# A helical minibinder against a SpoIIAA-like protein

Target, a SpoIIAA-like protein or domain from Bacteroidia: MELYKDQNVVLRYDDERKELLQVWSGFVPAALFRVIIDISTEFIAKNNVDSLISDVTEQKVVSPDDAQYAASALPEMMQYGLKVMAFVIPKDVFTRLSLKKFSDFGRDKPIGYFNSLPEARQWIKVLLDTPVNKTSGEELP

Starting binder, 63 residues: MSFIDLLKKLVKEVNDKDEIYLVITILRFYLAAVKMYGPPDEVKKVEKEINELEKMLLEKLKQ

Structure prediction before any mutation:
């Protein structure tokens, strides 16, 4: 289900996965960026959403103030029932993080970083299907 | 190696402006996660480290 679409952002919800997906492109005006964060937060508050994926592979600039705005929304989203978040990031940043050994944000810190949407979805599925007494952070893609 | 250690390494290595802004975003989301789930003493330590790393990145943008 497409909640919003323009040249800078696609916001989609997948009811089978209970997944909210943000796909960012280019230079997103600050007002639009914050509106999309607000729409995302309200949607999570009103629906049963398990995961949020933010694809920033084609995003150019987010100001530090806008990044803080988005990061400050995460606790609120979690209070509304969101269980996990993932970023899909450019290959160069992903490689520099040495993410092949990246374990965690384990179960205690529910944010992951990936180079592709399929890898993010696989990680989310493992986390959501794993009992709390397992160590999921050691099962990296 | 901890995630904060990976972030410190990344902060030293990035010079592209688009990548620097992305790393700032990663720092802010990591701090938000630590604030939600971390012990209070660790939260204060991590917040100080994240603010210092962000300051380093902002200085790179001026150059």
């Amino acid at each position: 289900m497409e909640l919003y679409k323009d040249q800078n952002v696609v916001l989609r919800y997948d009811d089978e996965r209970k997944e909210l997906l943000q796909v960012w492109s280019g230079f997103v005006p600050a007002a639009l960026f914050r509106v999309i964060i607000d729409i995302s937060t309200e949607f999570i508050a009103k629906n049963n959403v398990d995961s949020l994926i933010s694809d920033v592979t084609e995003q150019k600039v987010v100001s530090p103030d806008d990044a803080q705005y988005a990061a400050s929304a995460l606790p609120e989203m979690m209070q509304y029932g969101l269980k996990v978040m993932a970023f899909v990031i450019p290959k160069d940043v992903f490689t520099r993080l040495s993410l092949k050994k990246f374990s965690d944000f384990g179960r205690d810190k529910p944010i992951g970083y990936f180079n592709s949407l399929p890898e993010a979805r696989q990680w989310i599925k493992v986390l959501l299907d794993t009992p709390v007494n397992k160590t999921s952070g050691e099962e990296l893609p | 190696m901890s995630f904060i250690d990976l972030l410190k390494k990344l902060v030293k290595e990035v010079n592209d402006k688009d990548e620097i802004y992305l790393v700032i975003t990663i720092l802010r989301f990591y701090l938000a996660a630590v604030k939600m789930y971390g012990p209070p003493d660790e939260v204060k330590k991590v917040e100080k480290e994240i603010n210092e790393l962000e300051k380093m990145l902002l200085e790179k943008l001026k150059q």

The site was a largely hydrophobic surface, with target strand residues M85, F87, I89, I111 and Y113 bordered by helices carrying P64 to M78 and D92 to L97. Charged target residues, including K60, R96 and K109, lay around it. The binder's second helix supplied most of the contacts, with help from its first.

All structures and binding effects described here came from computation, not experiment. Each design was made from, and compared with, the best one so far, called the working design.

## The start of helix 2 and the preceding loop

The first change, E19F, replaced a helix 2 glutamate that touched target V93 and formed a salt bridge with R96, close to the like charge of D92. The design ranked worse. Phenylalanine packed against V93 and R96, but the lost ion pair probably mattered more than the relief from repulsion.

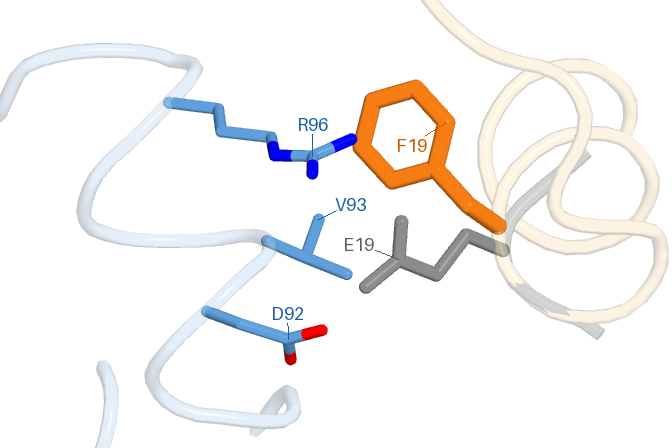
E19F beside target D92, V93 and R96, with the old side chain gray, the new one orange and target residues blue. The close-ups each come from a single predicted structure, whose polar contacts are dashed; the discussion ignores those that don't recur across predictions.

V14L+I26A altered a loop valine that grazed target R96 and a helix 2 isoleucine resting on target Y113. The pair scored below the working design. L14 brushed target L97, while A26 met F102 and Y113. Losing hydrophobic bulk at position 26 may have hurt, although the two effects could not be separated.

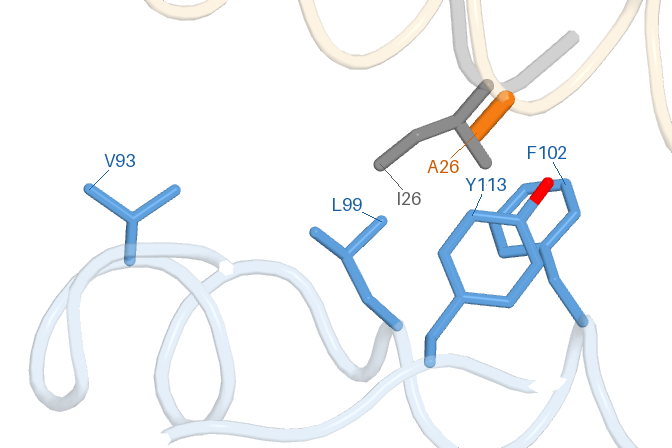
I26A with target V93, L99, F102 and Y113.

V14Y changed only the loop valine at the fringe of target R96. It gave a poorer predicted binder. Tyrosine found no lasting partner, and binder E19 and T25 lost their packing on target V93 and F87, respectively. The loop may accommodate larger side chains poorly.

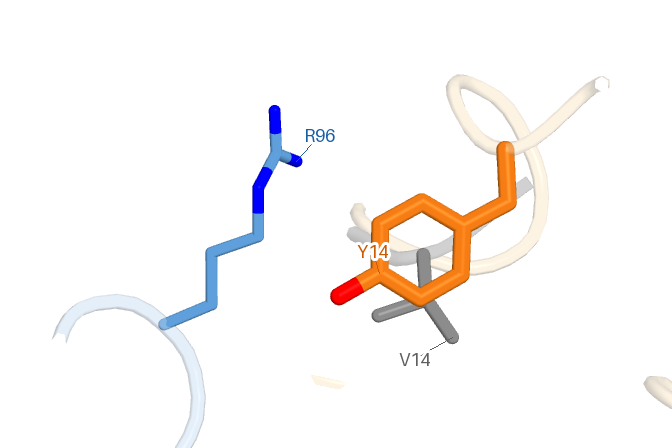
V14Y near target R96.

In D18N+I24V, both on helix 2, the original aspartate formed a salt bridge with target K60 and the isoleucine lay against P64. The ranking hardly moved, and neither change was kept. N18 packed on target V61 and V24 still reached P64, suggesting that this salt bridge was dispensable.

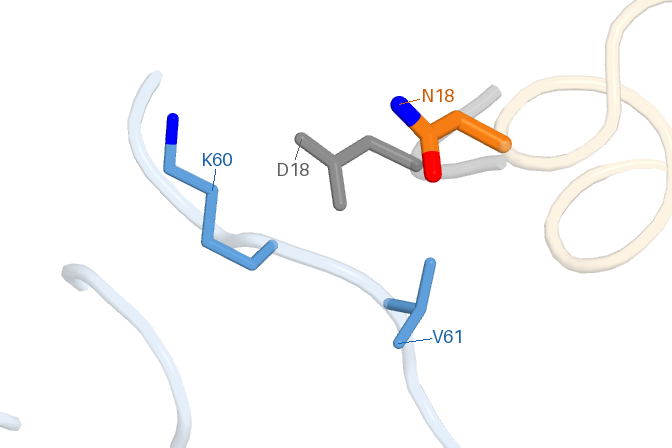
D18N with target K60 and V61.

## Helix 2 over the target's strands

L22R put a charge in place of a leucine nestled against target I89, P90 and V93. This design ranked far worse, and no reliable binding arrangement emerged. The likely cause was the cost of burying a long, charged side chain among nonpolar residues.

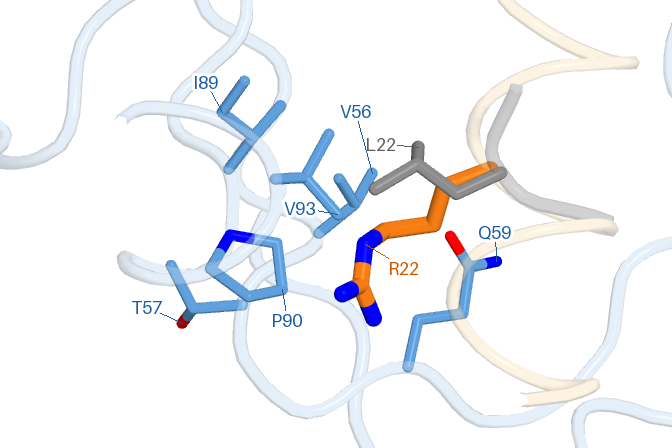
L22R laid onto the working design's pose, near target V56, I89, P90 and V93.

F29W enlarged a ring surrounded by target A70, A71, L74, M85, F87 and I111. It scored far below the working design, and the binder could not be placed with confidence. The indole was presumably too large for this pocket.

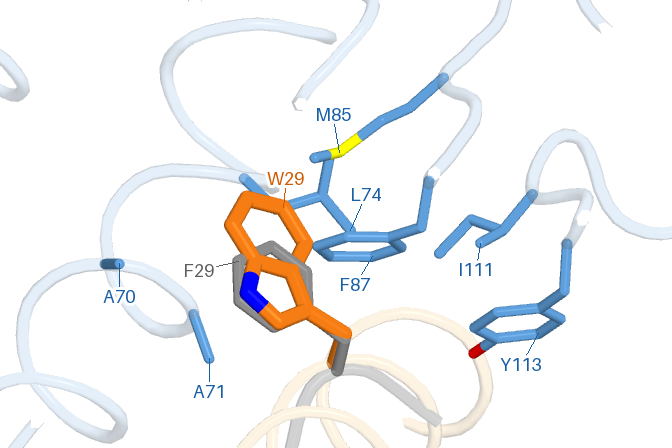
F29W among target A70, A71, L74, M85, F87, I111 and Y113.

## The flanks near target P64 and R96

Y21I exchanged a helix 2 tyrosine lying on target V61 and P64. The design ranked about the same and was set aside. Isoleucine touched target V62 and P64, so an aliphatic group apparently served as well as the ring.

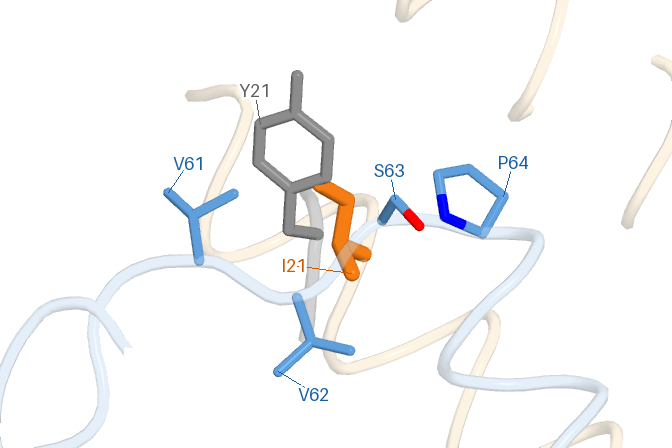
Y21I beside target V61, V62, S63 and P64.

E13Q neutralized a helix 1 glutamate in marginal contact with target R96. Predicted binding was essentially unchanged, and E13 stayed. Glutamine made the same glancing contact, suggesting that the charge contributed little at this stage.

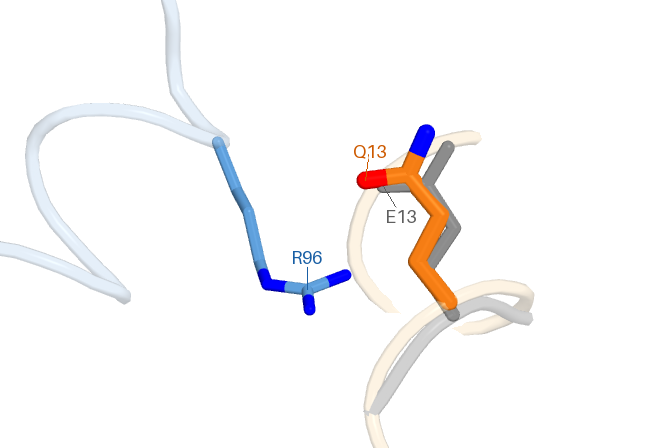
E13Q near target R96.

## The central pocket and neighboring patches

F3V+F29T removed two rings: F3 of helix 1, against target F102, F105 and Y113, and F29 in the central pocket. The result was a poorer predicted binder. V3 no longer reached Y113, and T29 retained only target F87 and I111. Either loss of packing could have been responsible.

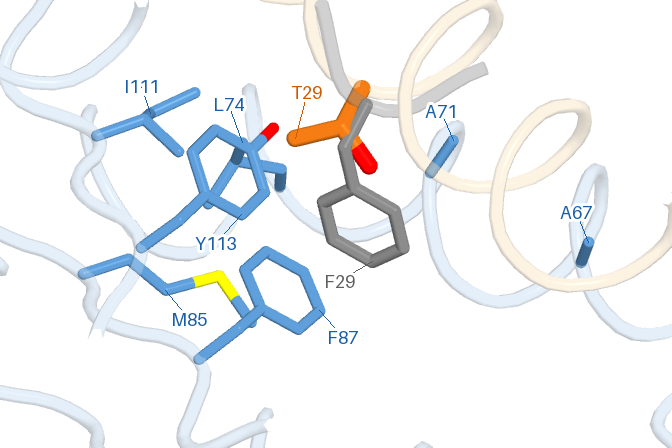
F29T in the pocket around target A71, L74, M85, F87 and I111.

L22Y+F29L changed the leucine on target I89, P90 and V93 together with the pocket phenylalanine. The combination ranked far worse. Y22 kept those partners and added target V56, whereas L29 touched A71, I111 and Y113 but missed A70, L74, M85 and F87. Crowding at position 22, an underfilled pocket, or both may explain the drop.

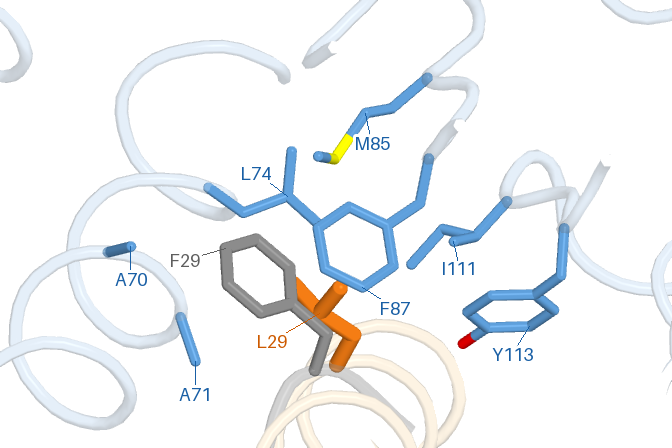
F29L with target A70, A71, L74, M85, F87, I111 and Y113.

## The amino terminus and the middle of helix 2

M1P replaced the binder's first residue, which had no persistent contact with the target. It scored above the starting sequence and became the working design. Proline made no lasting contact either, so the interface did not explain the gain.

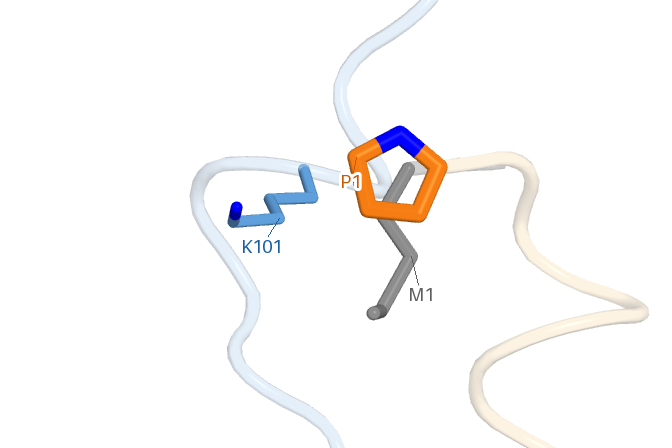
M1P with target K101.

D18N+R28Y changed the aspartate paired with target K60 and an arginine that packed against and hydrogen-bonded to Q68. Together they were predicted to stabilize the complex, and both were carried forward. N18 only skimmed target K60 and V61, while Y28 spread across P64, A67 and Q68. That broader packing was a plausible cause, though neither change was tested alone.

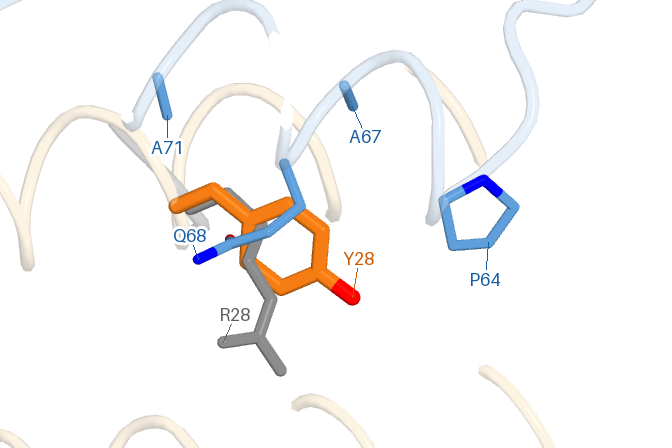
R28Y against target P64, A67, Q68 and A71.

I26T introduced a hydroxyl where isoleucine lay on target Y113. The design was a far poorer predicted binder. Threonine touched target I111 and Y113 and hydrogen-bonded to the latter, but the binder shifted, and its T25, Y28 and F29 each lost contact with part of the target's P64 to A70 stretch. The hydrogen bond seemingly could not replace nonpolar bulk.

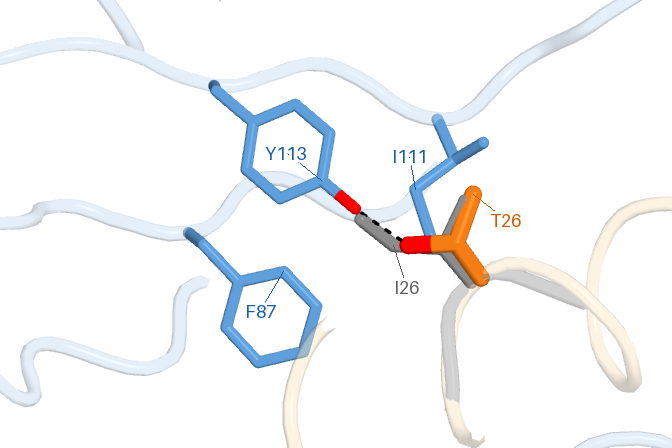
I26T near target F87, I111 and Y113, with the old binder laid onto the new pose.

## Helix 1 and the later turns of helix 2

L10M+Y37W altered a helix 1 leucine on target R96 and L97 and a helix 2 tyrosine on P110. The pair ranked worse. M10 left R96 and touched target L97, L99 and F102, while W37 added M78 and K109. These wider contacts offered no clear reason for the decline.

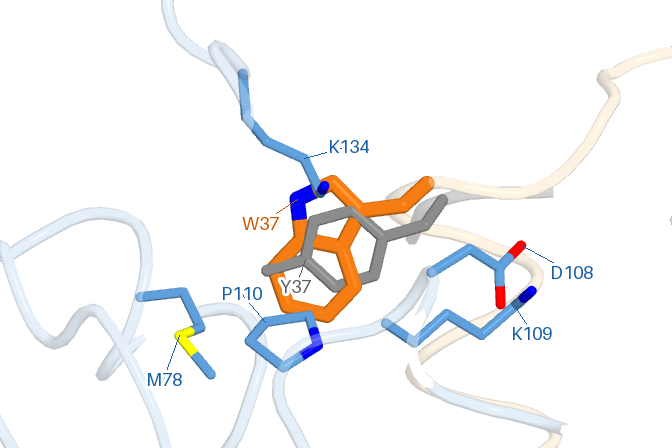
Y37W near target M78, K109 and P110.

F29Y added a hydroxyl to the ring then contacting target A70, A71, L74, M85 and F87. It scored about level with the working design, which retained phenylalanine. Tyrosine kept most of these partners, trading L74 for I111, consistent with a pocket suited to a single six-membered ring.

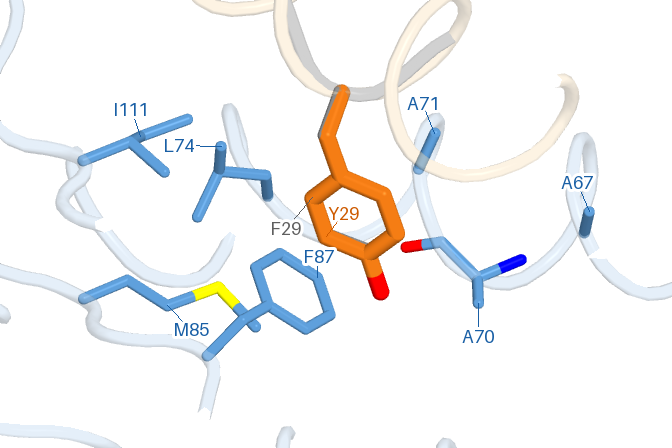
F29Y among target A70, A71, L74, M85, F87 and I111.

A33E lengthened a helix 2 alanine that touched target K109 and I111. This produced a better predicted binder, and the change was kept. Glutamate formed a salt bridge with K109 and packed along target P110 and I111, probably benefiting from both its charge and its methylene groups. Elsewhere, target R96 switched its salt bridge from binder E19 to E13.

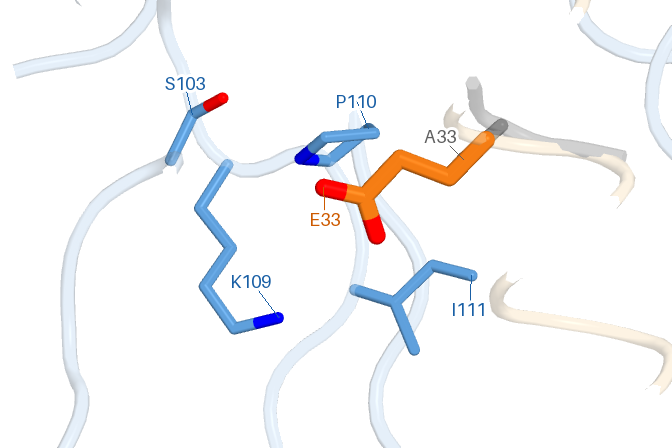
A33E with target S103, K109, P110 and I111.

L6V shortened a helix 1 leucine that lightly brushed target R96, L97 and K100. The ranking stayed much the same, and leucine was retained. Valine packed on L97, a contact that apparently brought little net benefit.

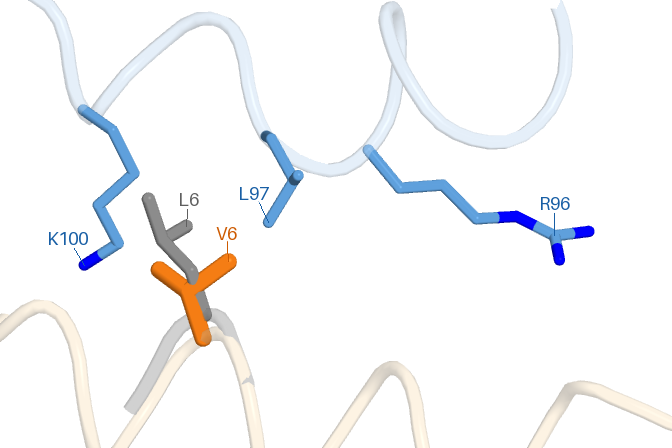
L6V beside target R96, L97 and K100.

## The interface as a whole

The best design carried M1P+D18N+R28Y+A33E. It ranked far better than the start, and its interface was predicted with confidence.

Final sequence: PSFIDLLKKLVKEVNDKNEIYLVITILYFYLAEVKMYGPPDEVKKVEKEINELEKMLLEKLKQ

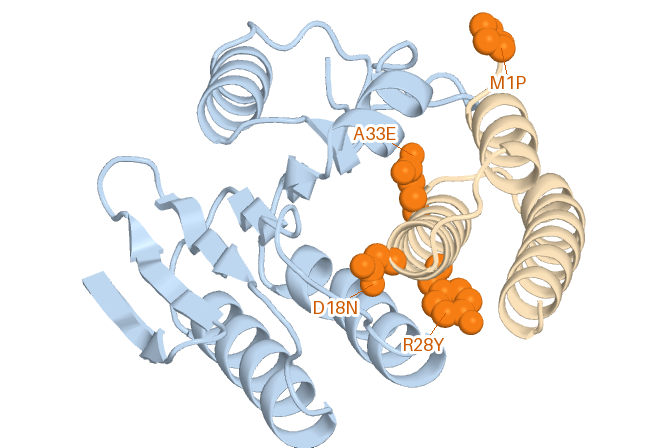
The final complex, with the target pale blue, the binder pale orange and the side chains changed by M1P+D18N+R28Y+A33E as orange spheres.

The predictions favored a closely fitted hydrophobic face on binder helix 2: leucine at 22 against target I89, P90 and V93, isoleucine at 26 against Y113, and phenylalanine or tyrosine at 29 in the central pocket. Around this core, they favored glutamate at binder position 33 beside target K109 and glutamate over phenylalanine at 19. Tyrosine at 28, in company with N18, was also favored, as was proline at 1 for reasons the contacts left open. Binder positions 6, 13 and 21 tolerated the changes tried.

The predictions argued most strongly against arginine at 22, threonine at 26 and tryptophan at 29. Designs with smaller residues at 29 or larger ones at 14 also fell behind, mostly alongside other changes. Overall, the modelled site preferred nonpolar side chains of matching size at its center, with charges kept to the rim beside a complementary partner.